Substitutions in a minibinder against ZntR

Target, the HTH-type transcriptional regulator ZntR: MFSIGEMSRRTGVKVATIRYYEGMGLIAPEGRTEGNQRRYDLAGLKRLGFIRHARDLGLPLDTIRALAALEDHDPAAHDEIHAIAQDHLKDIRDRIKRLRRLETELKRIADACDAREGAPCRILHAFGDHDQCGGAH

Starting binder, a helical protein of 89 residues: SFARLLRERQLRRQLDDIVAAALDGEIDDEELEEALSRLYASSDLEEAMEVIQSMAREARERSGSGEESAEELEVFARMEAEVRKAMQQ

Modelled complex:
């Protein structure tokens, strides 16, 4: 049995966050002590560790809840877990594409500023000012 | 309407992720304000206020039944303050 503090130390999840997950129904303690302190078993520790690792991969809490509800011994659960991971991978790839486009645009703008030695970068001003120059200040 | 319900559910999911990040120390106070500001810039502010107030009510109910986190309640107070700030602009 583990205290909430021990759960926090073993997983790196802060105590306040563990409490928030409990309030969401994402985890539950096995019981409480005479002093009303939460106690967790090994299954609780593994579940919190799973939540921590899934968050580190960028999965939203709602997706993590769906993953945690799947039964490991069910063959259909394995297919659904794979589908969820593939959907998330696709989202990550799409985000990378958008960030690469942004990087290319910003690099082009920055390179144009460098070529104008010592002058304020009019492209950066137009980039910022143009977004605000719709006349609504 | 059904479209409003879907927007509110999506907004709640995004706010839950922000709350968890703040409580876990993944983002500091300034980063929290920035994340909320970005989210509210793309949101219907009246819908956002209603969602936040519902979440805060739930958090207060959890706190009233135990010693639940003052940190959690503080994050919700900041969320409400930021949406009010956005509504004034």
């Amino acid at each position: 049995m583990f205290s909430i503090g021990e759960m926090s130390r073993r997983t790196g999840v802060k105590v306040a966050t563990i409490r928030y997950y409990e309030g969401m129904g994402l985890i539950a303690p096995e019981g409480r002590t005479e002093g009303n302190q939460r106690r967790y078993d090994l299954a609780g520790l593994k579940r919190l560790g799973f939540i921590r690792h899934a968050r580190d991969l960028g999965l939203p809490l709602d997706t993590i809840r769906a993953l945690a509800a799947l039964e490991d011994h069910d063959p259909a659960a394995h297919d659904e877990i794979h589908a969820i991971a593939q959907d998330h991978l696709k989202d990550i790839r799409d985000r990378i594409k958008r960030l690469r486009r942004l990087e290319t645009e910003l690099k082009r703008i920055a390179d144009a500023c460098d070529a104008r030695e010592g002058a304020p970068c009019r492209i950066l001003h137009a980039f910022g000012d143009h977004d605000q120059c719709g006349g609504a200040h | 309407s059904f479209a409003r319900l879907l927007r509110e559910r999506q907004l709640r999911r995004q706010l839950d992720d922000i709350v968890a990040a703040a409580l876990d120390g993944e983002i500091d106070d300034e980063e929290l304000e920035e994340a909320l500001s970005r989210l509210y810039a793309s949101s219907d502010l009246e819908e956002a206020m209603e969602v936040i107030q519902s979440m805060a009510r739930e958090a207060r109910e959890r706190s009233g039944s135990g010693e639940e986190s003052a940190e959690e309640l503080e994050v919700f107070a900041r969320m409400e303050a930021e949406v009010r700030k956005a509504m004034q602009q």

The site on ZntR is mostly helical. One stretch runs from Ala16 to Met24 and includes Arg19, Tyr20 and Tyr21. Arg55, Pro60, Leu61, Asp62 and Arg65 form another part, and strands supply Arg32 and Arg38. The binder faces this surface with helices 1, 3 and 4. All structures and effects here come from comparing computer predictions, not from measurement.

Round 1 changes binder Ala20 to Ile and Glu61 to Arg. Ala20, in helix 1, grazes target Thr17, Tyr21, Arg55 and Leu61, while Glu61, in helix 3, has no lasting contact. The variant's predicted affinity, set against the start, comes out about even, and neither substitution is kept. Ile20 rests against target Tyr20, Tyr21, Met24, Arg55 and Leu61, but binder Asp24 loses hydrogen bonds and binder Arg13 nears the like-charged target Arg65, which may cancel the benefit.

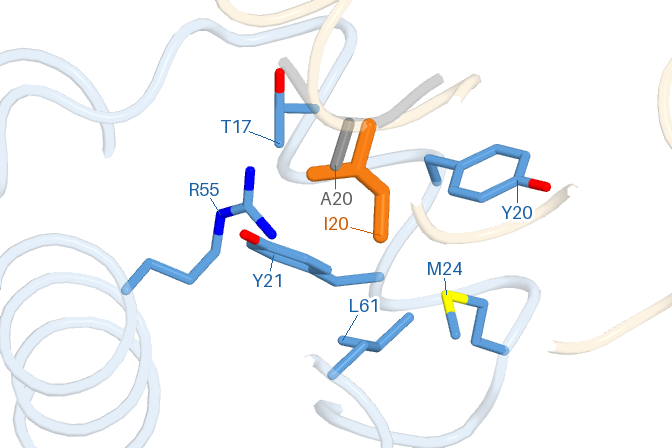
Ala20 to Ile beside target Tyr20, Tyr21, Arg55 and Leu61, with the old side chain gray, the new one orange and target residues blue. Only one of the repeated predictions is pictured each time, with dashes for its possible hydrogen bonds; the text counts only contacts that most of the models share.

Round 2 changes Ala59 to Phe and Ser63 to Val in binder helix 3, where neither old residue holds a steady contact. The variant should bind more tightly than the start, and it becomes the best design so far. The binder shifts, with Phe59 meeting target Tyr20 and Val63 lying against target Arg19 and Glu22 while its backbone hydrogen-bonds to target Arg38. Giving helix 3 more nonpolar surface to bury probably helps, though the two contributions cannot be separated.

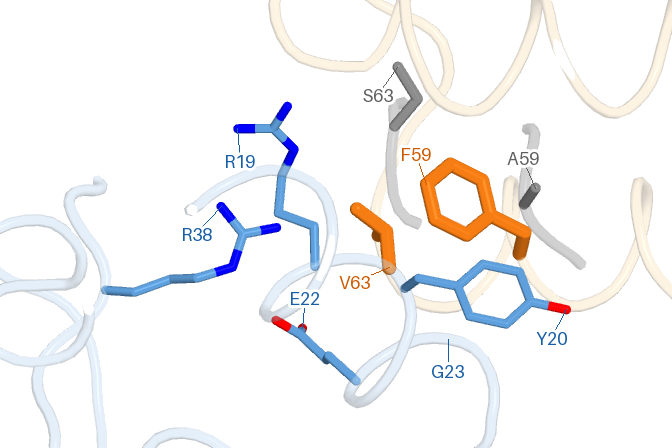
Ala59 to Phe and Ser63 to Val near target Arg19, Tyr20, Glu22 and Arg38, with the old binder laid onto the new pose.

Round 3 changes binder Phe59 to Pro and, in helix 4, Phe76 to Asn. Both rings lie against target Tyr20. For this variant, predicted affinity relative to the best design so far falls sharply, so both phenylalanines stay. No reliable bound arrangement emerges. Stripping two rings from around the tyrosine is a likely cause, and proline may also distort helix 3.

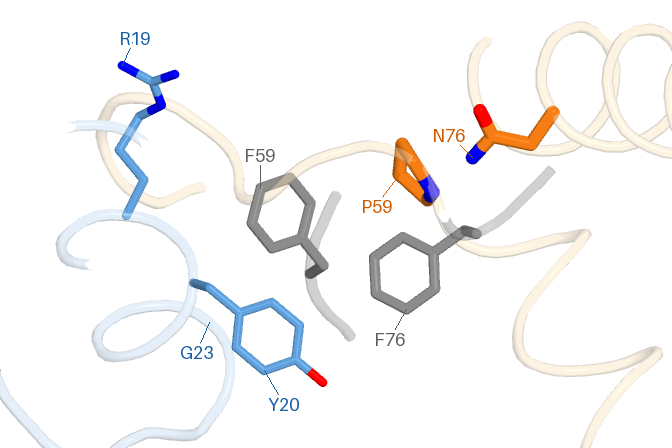
Phe59 to Pro and Phe76 to Asn, overlaid on the earlier pose, with target Arg19, Tyr20 and Gly23.

Round 4 changes binder Asp17 to Ala, Ile52 to Val, Phe59 to Tyr and Glu72 to Val. Asp17 touches target Pro60 and hydrogen-bonds to the target's Leu61 backbone, Ile52 has no regular partner, Phe59 meets target Tyr20, and Glu72 forms a salt bridge with target Arg19. Together the substitutions are predicted to render the binder far less potent at binding, and they are dropped. The complex is too uncertain to assign blame, but losing the Asp17 bond or burying a hydroxyl at position 59 could be costly.

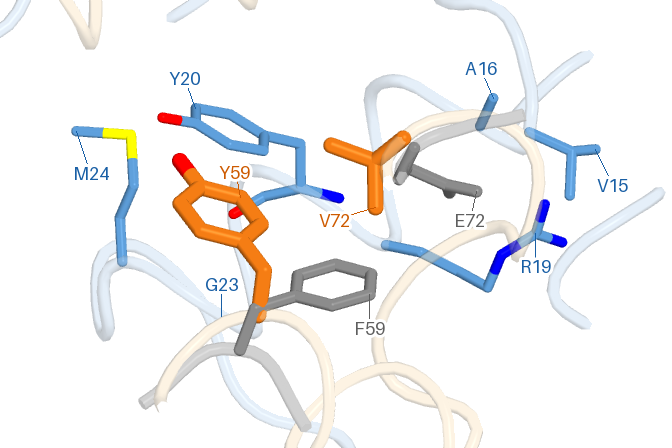
Glu72 to Val and Phe59 to Tyr, overlaid on the earlier pose, with target Ala16, Arg19, Tyr20 and Met24.

Round 5 changes binder Glu26 to Asp and Glu72 to Pro. Glu26, in a loop, pairs with target Arg55, while Glu72, in helix 4, touches target Ala16 and pairs with target Arg19. Computed affinity comes out far behind the best design so far, and the pair is discarded. The binder cannot be placed with confidence. The shorter acid may not reach its arginine, or proline may disturb this part of the helix.

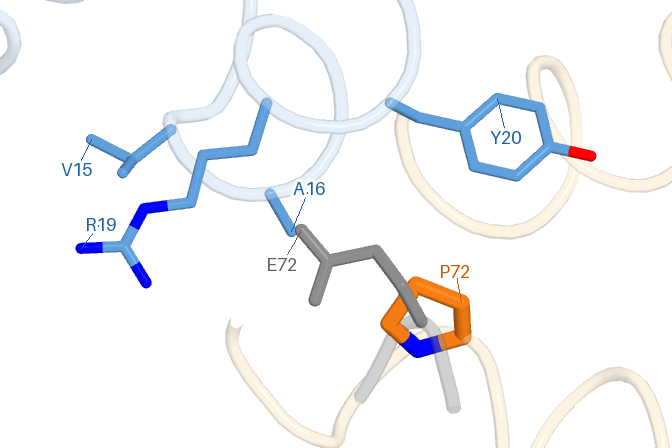
Glu72 to Pro with target Val15, Ala16, Arg19 and Tyr20.

Round 6 changes binder Asp16 to Ala and Val63 to His. Asp16, in helix 1, hydrogen-bonds to target Tyr20 and touches target Met24, and Val63 sits against target Arg19 and Glu22. The variant should bind much less tightly than the best design so far and is set aside. With no dependable structure the cause is uncertain, but alanine gives up a side-chain hydrogen bond and histidine's rigid ring may fit poorly.

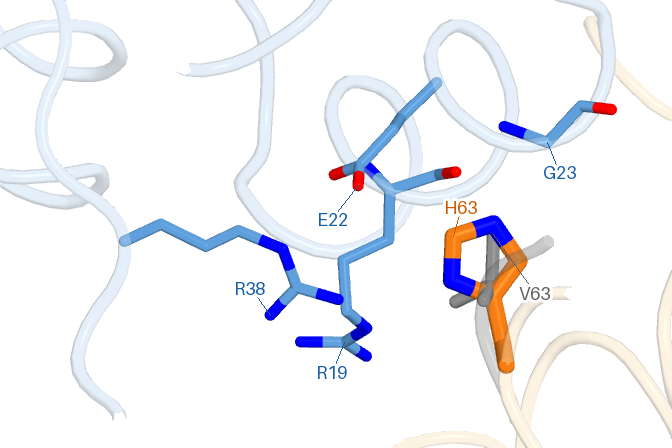
Val63 to His with target Arg19, Glu22, Gly23 and Arg38.

Round 7 changes binder Arg13 to Gln and Asp16 to Phe. Arg13 leans on target Asp62, and Asp16 contacts target Tyr20 and Met24. Predicted affinity rises, and both substitutions carry forward. Phe16 settles among target Tyr20, Tyr21, Met24, Leu26, Arg55 and Leu61, and Gln13 hydrogen-bonds to the target's Leu61 backbone. Binder Arg9 and Asp17 gain salt bridges to target Asp62 and Arg55, respectively. Covering a largely nonpolar patch and rearranging the polar contacts may both contribute.

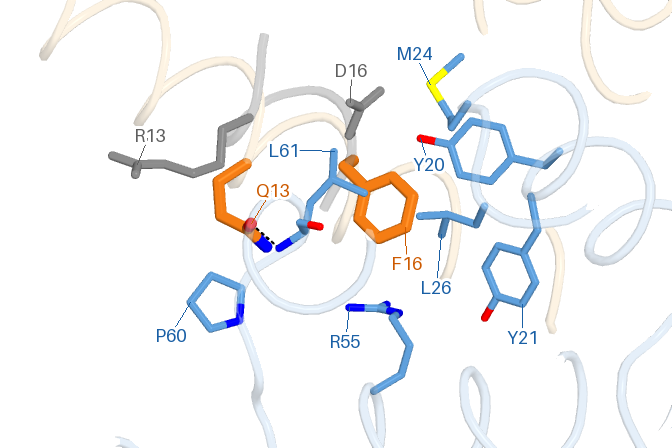
Asp16 to Phe and Arg13 to Gln with target Tyr20, Tyr21, Met24, Pro60 and Leu61.

Round 8 changes binder Leu15 to Ile, Phe16 to Tyr, Arg62 to Ala and Val63 to Met. Leu15 brushes target Tyr20, Phe16 covers the nonpolar patch, Arg62 hydrogen-bonds to the target's Gly23 backbone, and Val63 touches target Arg19 and Glu22. The set is expected to render the binder far less potent at binding and is not kept. No trustworthy complex results. A buried hydroxyl at position 16 and the lost bond from position 62 are plausible causes.

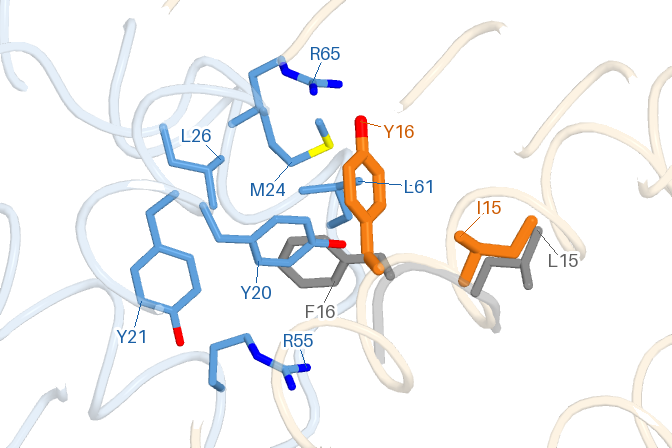
Phe16 to Tyr and Leu15 to Ile, overlaid on the earlier pose, with target Tyr20, Tyr21, Met24 and Leu61.

Round 9 changes binder Phe16 to Glu, Glu58 to Gln and Glu72 to Val. Phe16 occupies the same patch, Glu58 skims target Gly23 and Met24, and Glu72 pairs with target Arg19. Modelled affinity comes out ahead, making this the best design so far. Glu16 still touches target Met24 and forms a salt bridge with target Arg65, Val72 joins the side chains around target Tyr20, and Gln58 stays marginal. The new contacts may outweigh the lost ring. Val72 also appears in round 4, which suggests that the trouble there involves its companions.

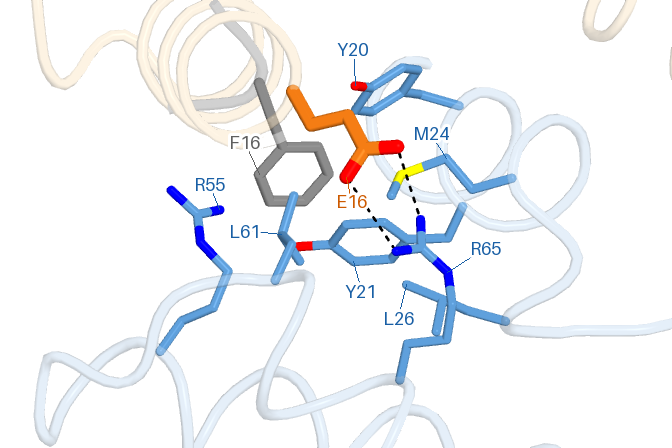
Phe16 to Glu with target Tyr20, Met24, Leu61 and Arg65.

Round 10 changes Val19 to Ser and Leu23 to Met in binder helix 1. Both old residues touch target Tyr20, and Leu23 also covers target Ala16 and Thr17. The variant should bind far less tightly than the best design so far, so neither substitution stays. Ser19 hydrogen-bonds to the tyrosine and Met23 keeps leucine's partners, but the binder shifts and its Gln13 and Asp24 lose hydrogen bonds. A new polar contact seems a poor trade for well-fitted nonpolar ones here.

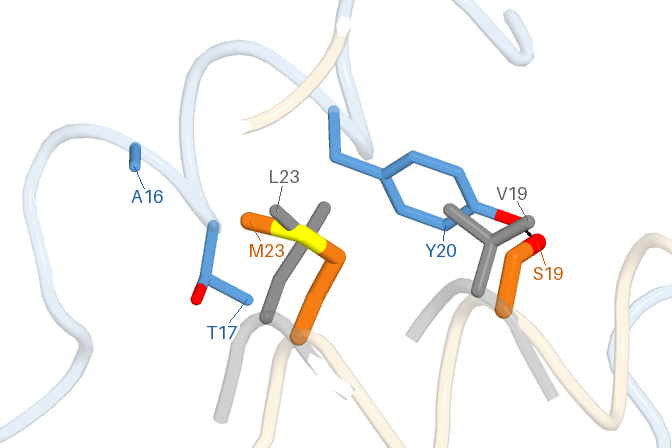
Val19 to Ser and Leu23 to Met with target Ala16, Thr17 and Tyr20.

Round 11 changes binder Gly25 to Glu, Glu71 to Phe and Phe76 to Ile. Gly25, in a loop, just reaches target Lys14, while Glu71 touches target Ala16 and Phe76 touches target Tyr20. Predicted affinity falls steeply, and the set is dropped. The binding mode is unresolved. Losing the ring at position 76 would fit round 3, although the loop may also need glycine's flexibility.

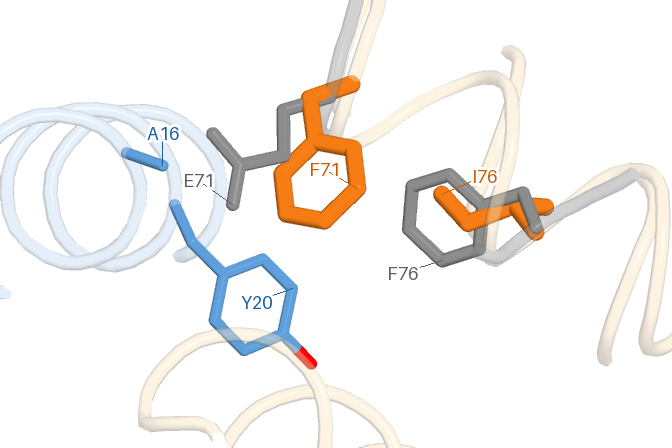
Glu71 to Phe and Phe76 to Ile with target Ala16 and Tyr20.

Round 12 changes binder Ala20 to Ile and Val63 to Met. Ala20 now touches target Tyr20, and Val63 contacts target Glu22 and, through its backbone, target Arg38. The pair is predicted to leave the binder about as potent at binding as before, and it is not adopted. Ile20 extends to target Tyr21, Arg55 and Leu61, and Met63 spans target Arg19, Glu22 and Gly23. Contacts rearrange at binder Glu16 and Asp17, perhaps offsetting the added packing.

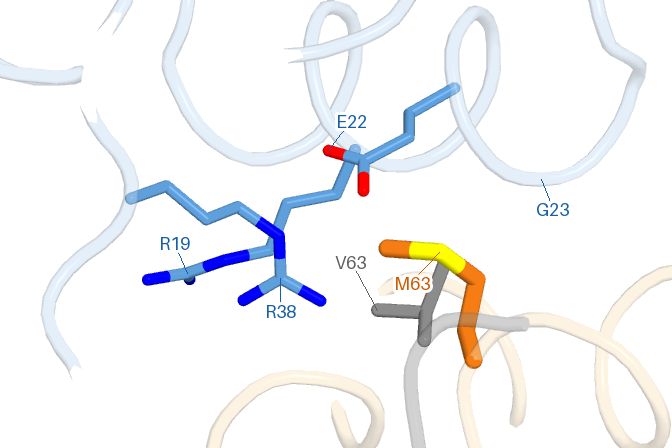
Val63 to Met with target Arg19, Glu22, Gly23 and Arg38.

Round 13 changes binder Val19 to Ile and Phe76 to Gly, at two positions that press on target Tyr20. Computed affinity comes out far behind the best design so far, which stands. No convincing placement is found. Glycine removes the ring and tends to loosen helices, and isoleucine may crowd the tyrosine. Rounds 3 and 11 also point toward Phe76, though none of these rounds changes it alone.

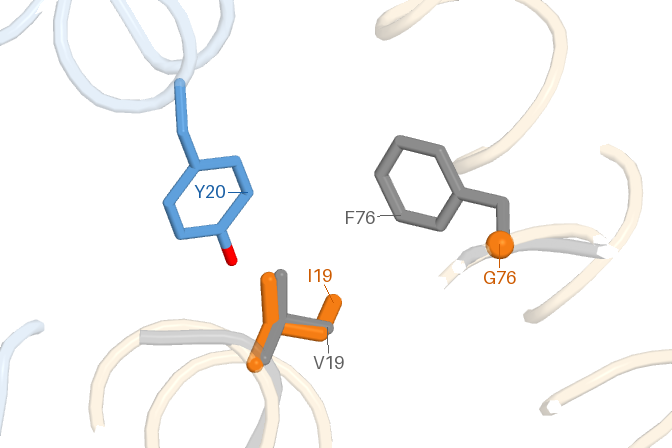
Val19 to Ile and Phe76 to Gly, overlaid on the earlier pose, with target Tyr20.

Round 14 changes binder Glu16 to Asp and Glu68 to Asp. Glu16 pairs with target Arg65, and Glu68, in helix 4, lies against target Arg19. The variant should bind less tightly than the best design so far and is not kept. Asp16 hydrogen-bonds to target Tyr20 but no longer reaches target Arg65, while Asp68 gains a salt bridge to target Arg19. Binder Ala20 and Phe59 both lose touch with the tyrosine, which may explain part of the decline.

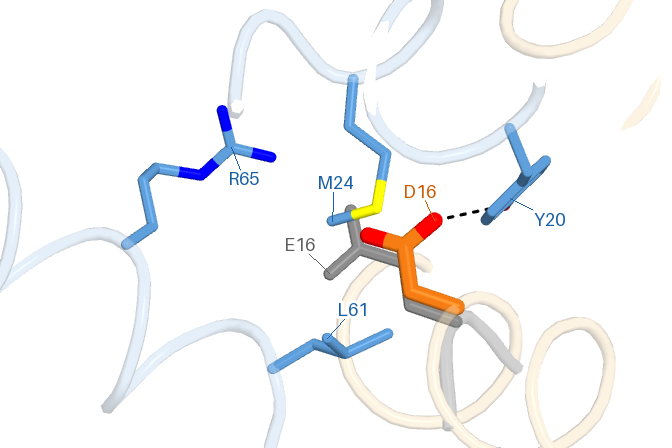
Glu16 to Asp with target Tyr20, Met24, Leu61 and Arg65.

Round 15 changes binder Gln13 to Arg, Glu16 to Asp, Ala20 to Ile and Arg62 to Asn. Gln13 hydrogen-bonds to target Asp62, Glu16 pairs with target Arg65, Ala20 touches target Tyr20, and Arg62 bonds to the target backbone at Gly23 and Met24. Predicted affinity rises, and all four carry forward. Arg13 forms a salt bridge with target Asp62, Asp16 hydrogen-bonds to target Tyr20, Ile20 covers target Tyr20, Tyr21 and Leu61, and Asn62 keeps the bond to target Gly23. Binder Asp17 also pairs with target Arg55, and binder Gln58 bonds to the target's Met24 backbone. Earlier variants introducing Asp16 or Ile20 show no gain, so their value probably depends on their neighbors.

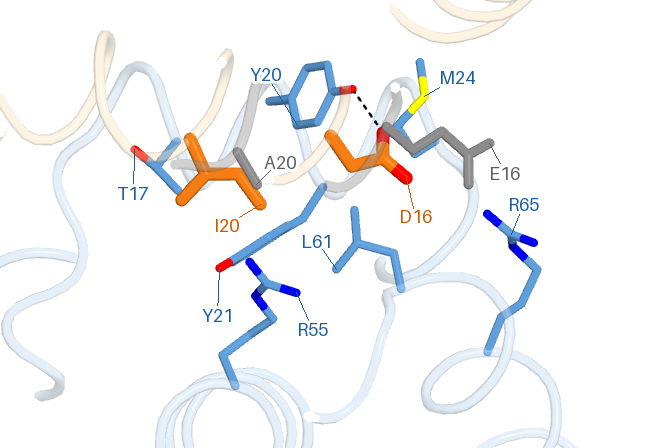
Glu16 to Asp and Ala20 to Ile with target Tyr20, Tyr21, Arg55, Leu61 and Arg65.

Round 16 changes binder Asn62 to Arg and Glu71 to Pro. Asn62 bonds to the target's Gly23 backbone, and Glu71 rests on target Ala16. In the prediction, the pair renders the binder neither clearly more nor clearly less potent at binding, and it is not adopted. Arg62 keeps the bond and adds contact with target Glu22 and Gly25, while Pro71 hardly reaches target Ala16. Position 71 appears peripheral enough to accept even proline.

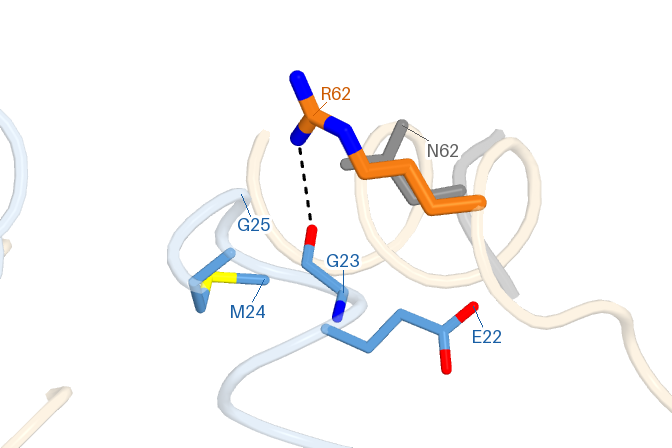
Asn62 to Arg with target Glu22, Gly23, Met24 and Gly25.

Round 17 changes binder Asn62 to His, Val63 to Met and Glu68 to Asp. Asn62 bonds to target Gly23, Val63 touches target Glu22, and Glu68 forms salt bridges with target Arg32 and Arg38. Modelled affinity comes out about even, so the best design so far stands. His62 touches target Gly23 without the hydrogen bond, Met63 adds contact with target Arg19 and Gly23, and Asp68 pairs with target Arg19 and Arg38. These gains and losses probably balance.

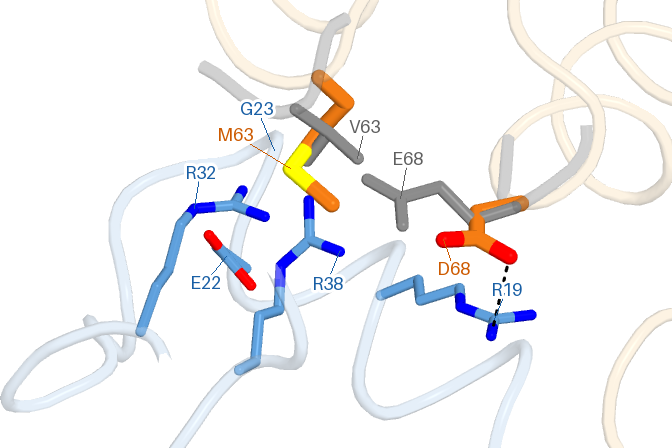
Glu68 to Asp and Val63 to Met with target Arg19, Glu22, Gly23, Arg32 and Arg38.

The best design overall is the one from round 15: SFARLLRERQLRRQLDDIVIAALDGEIDDEELEEALSRLYASSDLEEAMEVIQSMARQFRENVGSGEESAEVLEVFARMEAEVRKAMQQ

It is predicted to bind far more tightly than the start, with a confidently modelled interface. Its net substitutions are Ala20 to Ile, Glu58 to Gln, Ala59 to Phe, Arg62 to Asn, Ser63 to Val and Glu72 to Val. Binder positions 13 and 16 are back to their starting residues.

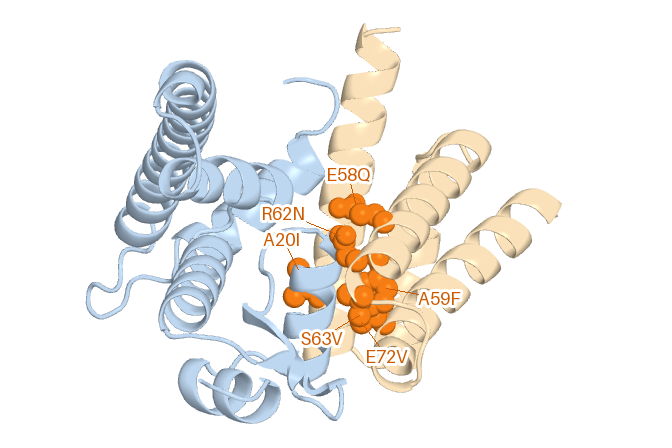
The final complex, with the target pale blue, the binder pale orange and side chains that differ from the start as orange spheres.

Above all, the predictions favor a binder that surrounds target Tyr20 with nonpolar side chains: Val19, Ile20 and Leu23 from helix 1, Phe59 from helix 3, and Val72 and Phe76 from helix 4. Binder Asp16 adds a hydrogen bond to that tyrosine, though Phe and Glu also serve there alongside other substitutions. Around this core they favor complementary charges, with binder Arg13 facing target Asp62, binder Asp17 facing target Arg55, and an acid at binder position 68 near target Arg38. They also favor hydrogen bonds from binder Asp24 to target Thr17 and from helix 3 to the target backbone at Gly23 and Met24. Binder position 62 accepts Asn, Arg or His, and position 63 accepts Val or Met.

The predictions argue most strongly against removing the binder's rings at positions 59 and 76 or disturbing its Val19 and Leu23. Ala or Tyr at binder position 16, Tyr at 59, Ala at 17 or 62, His at 63 and Pro at 72 also deserve caution, although each is seen only in combination with other substitutions.